Client: The target is a TusA family sulfurtransferase from Methanomicrobiales.

Target sequence: MAKQKKLDISGKTSPYCLSVVEKKAKALSPSGELFITCDNFPAVTTFIPRIAREGGLSMEIAQLPDGHWEIRLARK

Starting minibinder: SLESMSPKELARAIRRAIKKVKLKAARRVLRSLIDRFYDEIMASSNGDSPSVKNLLRQFVHFVEGNAADPKKAEAYLKEVQ

Consultant: All structures and binding effects here are predictions, not experimental findings.

Client: If p.Asn54Tyr is made in the binder, does binding suffer?

Consultant: Yes, predicted binding suffers. In the starting design, Asn54 on helix 3 hydrogen-bonds to target Gln63. With tyrosine, no reliable binding arrangement emerges, so I can only suspect that the ring is too bulky to replace the small amide.

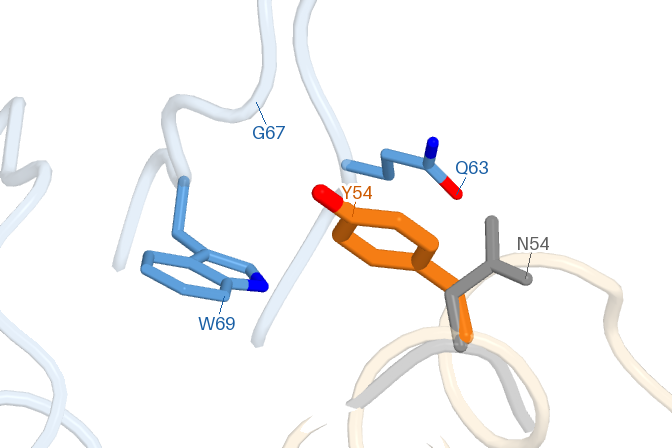
Binder change p.Asn54Tyr, with the old side chain gray, the new one orange, and target Gln63, Gly67 and Trp69 blue. Dashes in these pictures mark polar contacts in a single prediction; the text follows the consensus of the predictions, so the two can differ.

Client: Would the p.Phe59Leu variant bind less well than the starting design?

Consultant: No, it is expected to bind about as well. On helix 3, phenylalanine touches target Phe41 and Thr45, while leucine reaches only Phe41. Keeping that hydrophobic contact may be enough. The binder retains Phe59.

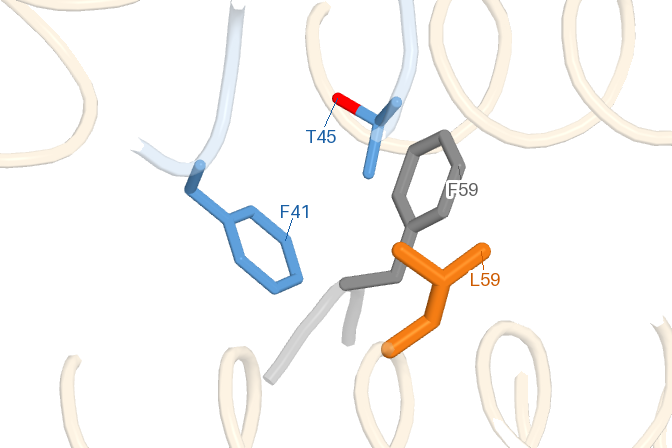
p.Phe59Leu beside target Phe41 and Thr45.

Client: Suppose someone swaps in p.Phe37Leu. Is that an upgrade?

Consultant: Yes, a large predicted upgrade, and it is carried forward. This helix 2 position keeps target Pro49 and trades Ile61 for Thr45. Binder Ile41 also leaves target Ile61, and binder Glu79 loses its hydrogen bond to target Ser14. These contacts hardly explain the gain; perhaps the smaller side chain lets the helix settle more comfortably.

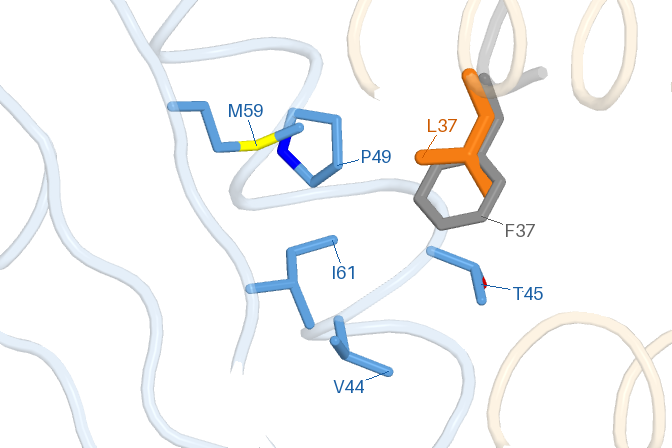
p.Phe37Leu with target Thr45, Pro49 and Ile61.

Client: In your view, is p.Glu40Leu a gain or a loss?

Consultant: A large predicted gain, making this the best design so far. Glutamate on helix 2 rests against target Arg53, whereas leucine meets target Pro49 and Met59, a nonpolar patch that plausibly prefers an uncharged partner. Binder Ile41 regains target Ile61, while binder Ser51 and Leu55 draw away from target Gln63 and Ile61, respectively.

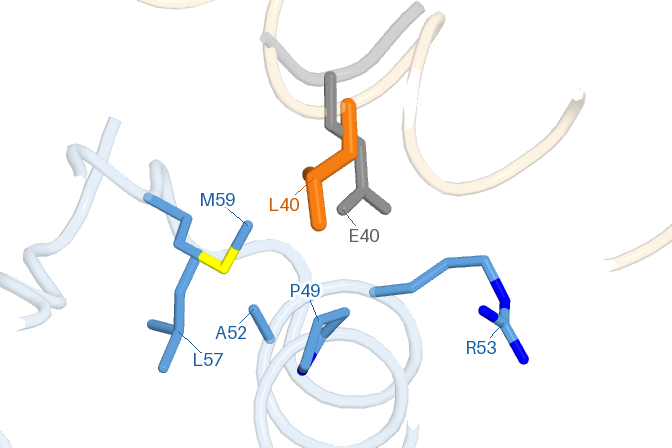
p.Glu40Leu among target Pro49, Arg53 and Met59.

Client: Tell me plainly whether p.Ser44Val helps or harms.

Consultant: It harms predicted binding badly. The loop serine only grazes target Met59 and Glu60. Valine contacts target Ala52, Arg53 and Met59, with a backbone hydrogen bond to Met59. But binder Leu33 loses target Thr46, and binder Leu37 loses target Pro49, suggesting that the new loop contacts pull helix 2 out of place.

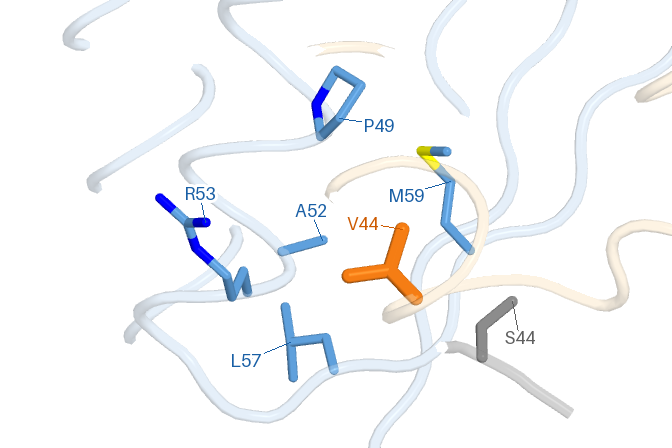
p.Ser44Val near target Ala52, Arg53 and Met59, with the old binder laid onto the new pose.

Client: Is p.Val80Phe predicted to strengthen or weaken binding?

Consultant: To weaken it greatly. Valine on helix 4 sits against target Thr46 and Phe47. Phenylalanine keeps both, reaches target Leu18 and has a backbone hydrogen bond to target Arg50. The contacts do not explain the loss, though the ring may crowd the site.

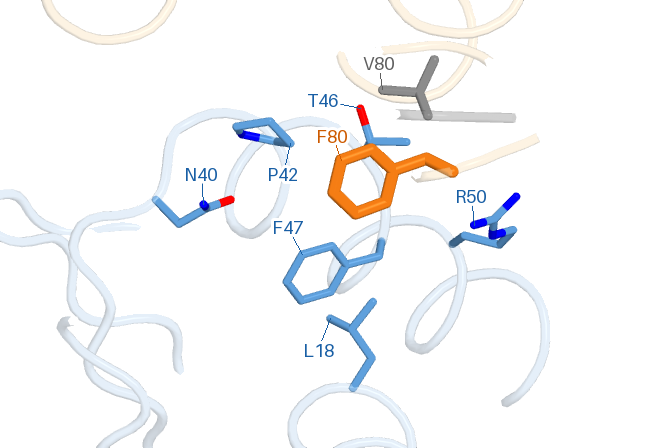
p.Val80Phe with target Leu18, Thr46, Phe47 and Arg50.

Client: If p.Leu40Pro is made, does binding suffer?

Consultant: Yes, severely, by prediction. Leucine lies against target Pro49 and Met59, while the proline variant cannot be placed with confidence. Proline lacks the backbone hydrogen that a helix needs, so it probably distorts helix 2.

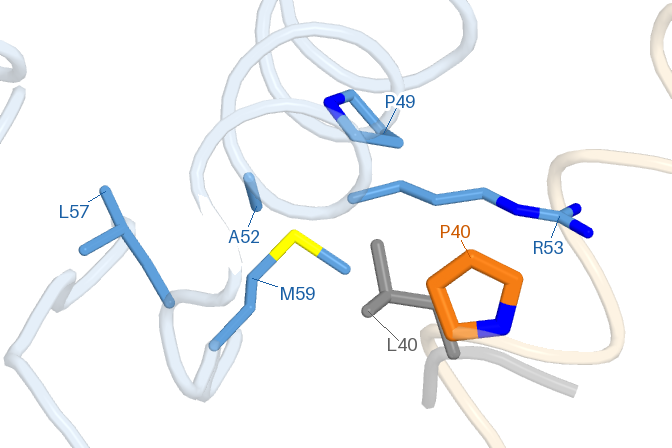
p.Leu40Pro beside target Pro49, Arg53 and Met59.

Client: Would p.Leu55Lys bind less well than the best design so far?

Consultant: Yes, far less well, as modelled. Leucine on helix 3 nestles against target Val44 and Trp69. With lysine the binder sits differently, and the new residue touches target Leu64, His68 and Trp69, hydrogen-bonding to the His68 backbone. Burying a charge at the original hydrophobic site is probably too costly.

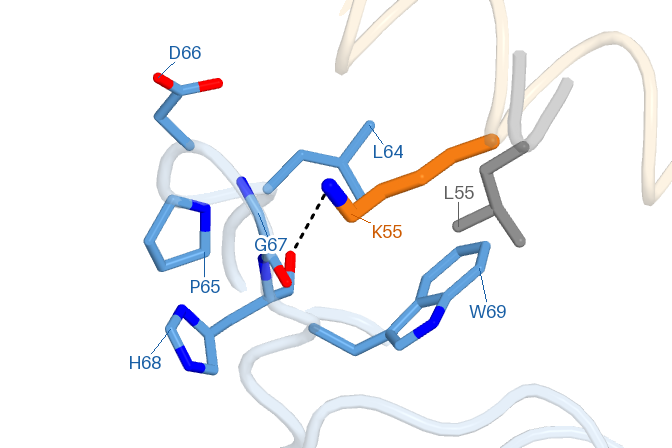
p.Leu55Lys near target Leu64, His68 and Trp69, with the old binder laid onto the new pose.

Client: Suppose p.Leu33Ala goes in. Is that an upgrade?

Consultant: Yes, a predicted upgrade, and it joins the two changes already kept. Either residue on helix 2 touches target Thr46, but the neighbours shift. Binder Arg36 now leans on target Pro49 and Arg50 and sheds its charge repulsion with target Arg53, which forms a salt bridge with binder Asp39. Binder Leu37 loses target Thr45 and Pro49. The smaller alanine may let the helix pair its charges better.

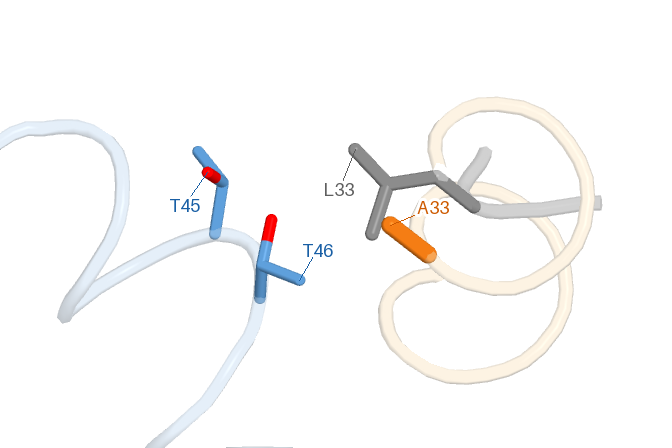
p.Leu33Ala beside target Thr45 and Thr46.

Client: Do you see p.Phe62Tyr as a gain or a loss?

Consultant: Seemingly neither; the prediction is a wash. Both rings on helix 3 meet target Phe41, and tyrosine also reaches target Pro42. The shared aromatic contact may be what counts, and the binder keeps Phe62.

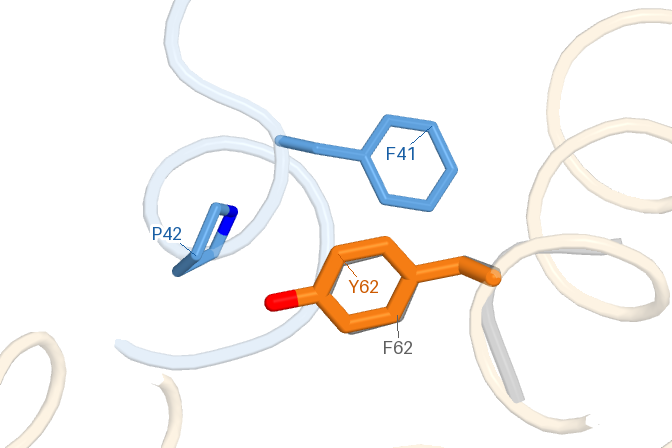
p.Phe62Tyr with target Phe41 and Pro42.

Client: Plainly, does p.Ser51Ala help or harm?

Consultant: Neither, really, in the predictions. Alanine on helix 3 stays against target Ala62 and Gln63 but gives up serine's hydrogen bond to the Gln63 backbone. Binder Ile41 picks up target Ile61, so the bond is perhaps minor or compensated. Serine stays.

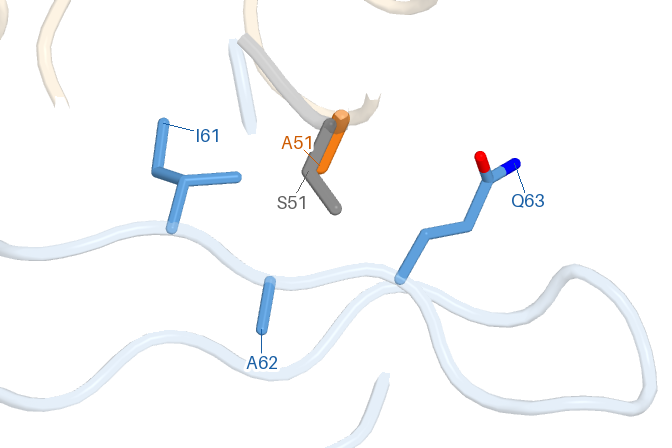
p.Ser51Ala alongside target Ile61, Ala62 and Gln63.

Client: Is p.Glu79Asn predicted to strengthen or weaken binding?

Consultant: Neither; predicted binding stays about the same. Both residues on helix 4 touch target Ser14 and Pro42, with a backbone hydrogen bond to Ser14. Asparagine leaves target Asn40 and moves its other hydrogen bond to Ser14, apparently an even trade. Glutamate stays.

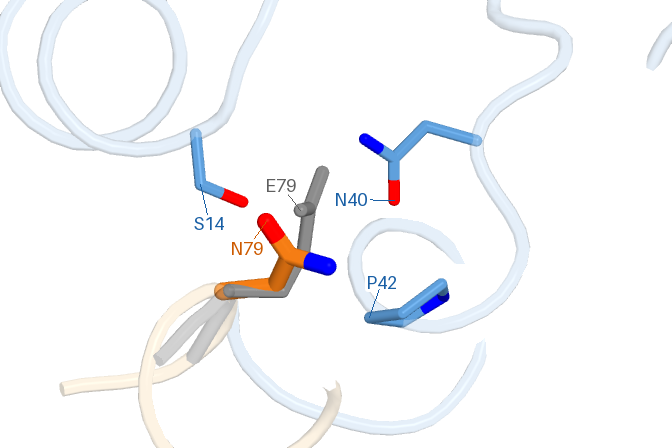
p.Glu79Asn among target Ser14, Asn40 and Pro42.

Client: If p.Val52Met is made, does binding suffer?

Consultant: Yes, it is expected to suffer. Valine on helix 3 only brushes target Ile61, while methionine makes fuller contact with it. That does not explain the decline, although fixing a long, flexible side chain in place may cost more than the contact returns.

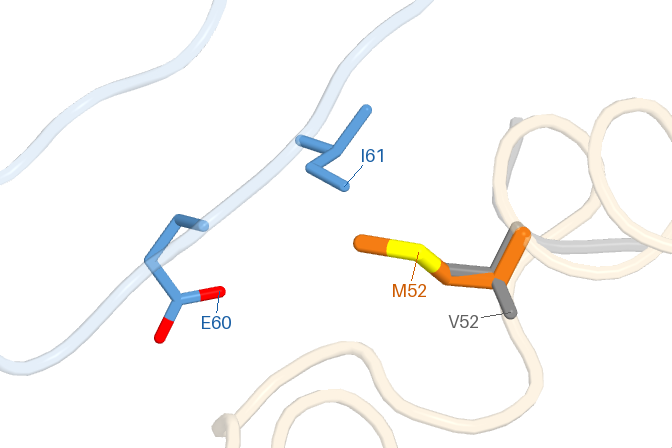
p.Val52Met beside target Glu60 and Ile61.

Client: Would p.Arg36Thr bind less well than the best design so far?

Consultant: No, about as well, as computed. Arginine on helix 2 lies along target Pro49, Arg50 and Arg53, and threonine keeps Pro49 and Arg53. The long, positive side chain seems dispensable beside these target arginines, but the change is not adopted.

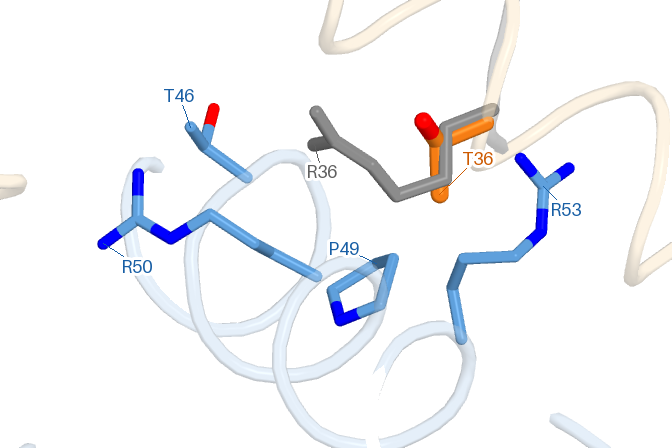
p.Arg36Thr with target Pro49, Arg50 and Arg53.

Client: Suppose it is p.Arg36Ser instead. An upgrade?

Consultant: No, more of a predicted wash. Serine keeps target Pro49, loses Arg50 and hydrogen-bonds to Arg53, while binder Leu37 regains target Pro49. Small polar residues appear to serve as well as arginine, which remains in place.

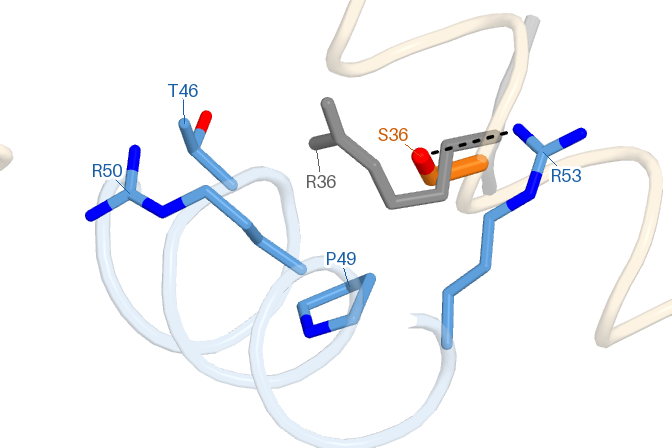
p.Arg36Ser with target Pro49, Arg50 and Arg53.

Client: Would you call p.Glu79Gln a gain or a loss?

Consultant: Seemingly neither, going by the predictions. Glutamine preserves glutamate's hydrogen bonds to target Ser14 and Asn40 and its contact with Pro42, though it sits less snugly against Asn40. Together with the asparagine variant, this suggests that the negative charge is unnecessary. Glutamate again stays.

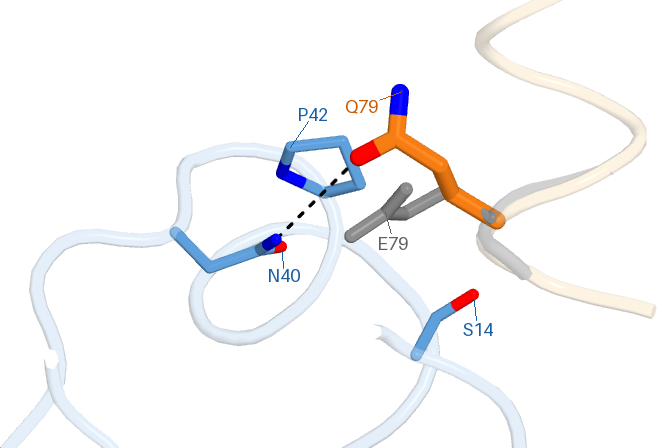
p.Glu79Gln among target Ser14, Asn40 and Pro42.

Client: Tell me whether p.Ser45Tyr helps or harms.

Consultant: Neither, as modelled. The loop serine hydrogen-bonds to target Glu60, which tyrosine merely skims. Binder Leu37 and Ile41 gain contact with target Thr45 and Ile61, respectively, possibly offsetting the loss. The change is not kept.

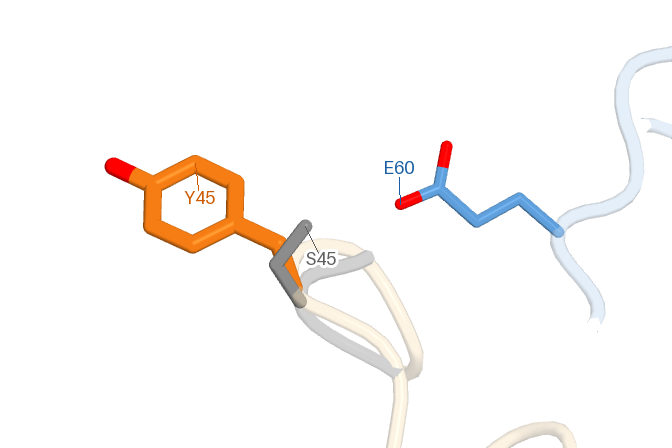
p.Ser45Tyr beside target Glu60.

Client: With Ala33 now in the binder, is p.Leu55Lys predicted to strengthen or weaken binding?

Consultant: To weaken it greatly. Here leucine is surrounded by target Phe41, Val44, Ile61 and Trp69, and the lysine variant finds no dependable placement. Its poor showing in both backgrounds suggests that this hydrophobic site rejects a charge.

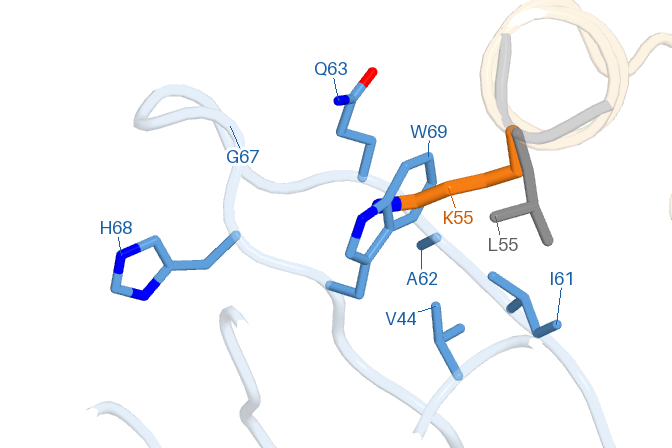
p.Leu55Lys near target Val44, Ile61 and Trp69, with the variant laid onto the earlier design's pose.

Client: If p.Ser44Arg is made, does binding suffer?

Consultant: No, predicted binding holds steady. Where serine scarcely reaches target Met59 and Glu60, arginine touches target Ser58 and forms a salt bridge with Glu60. However, it approaches the like-charged target Arg72, and binder Ser45 loses its hydrogen bond to target Glu60. These effects may cancel, and serine stays.

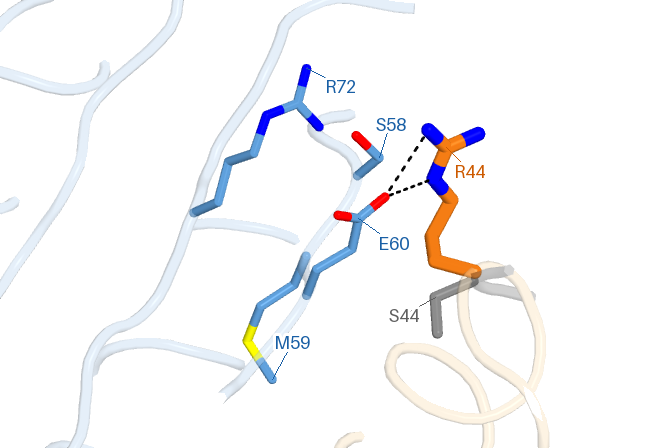
p.Ser44Arg with target Ser58, Met59, Glu60 and Arg72.

Client: Which design is best overall?

Consultant: The one carrying p.Leu33Ala, p.Phe37Leu and p.Glu40Leu. It is predicted to bind far better than the start, with a confidently modelled interface.

Final sequence: SLESMSPKELARAIRRAIKKVKLKAARRVLRSAIDRLYDLIMASSNGDSPSVKNLLRQFVHFVEGNAADPKKAEAYLKEVQ

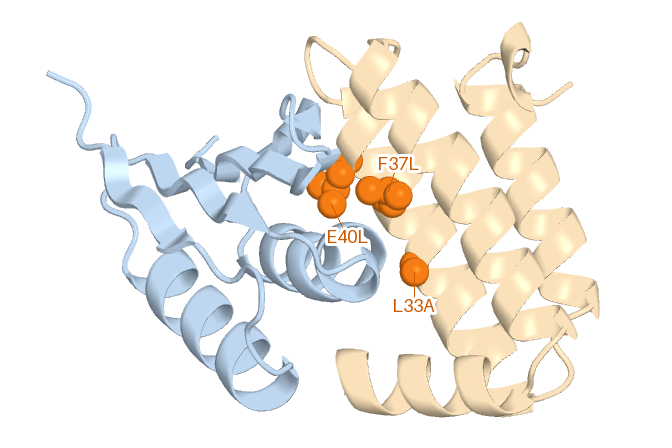
The final complex, with the target pale blue, the binder pale orange, and side chains that differ from the start as orange spheres.

Client: What does this target want from a binder?

Consultant: The predictions favor a hydrophobic face on helix 3. Binder Leu55 sits among target Phe41, Val44, Ile61 and Trp69, supported by phenylalanine or leucine at binder position 59 and phenylalanine or tyrosine at 62. On helix 2, they favor a small alanine at 33, leucine over phenylalanine at 37, and leucine at 40 against target Pro49 and Met59, with binder Asp39 pairing with target Arg53.

At the edges, they favor binder Asn54 bonding to target Gln63, a compact valine at 80 by target Thr46, and a polar residue at 79 by target Ser14. Binder positions 36, 45 and 51 tolerate the replacements tried.

The changes to avoid in the binder are lysine at 55, proline at 40, valine at 44, methionine at 52, and large rings at 54 or 80. Several of these add contacts yet weaken predicted binding, so a side chain's fit seems to matter more than its reach.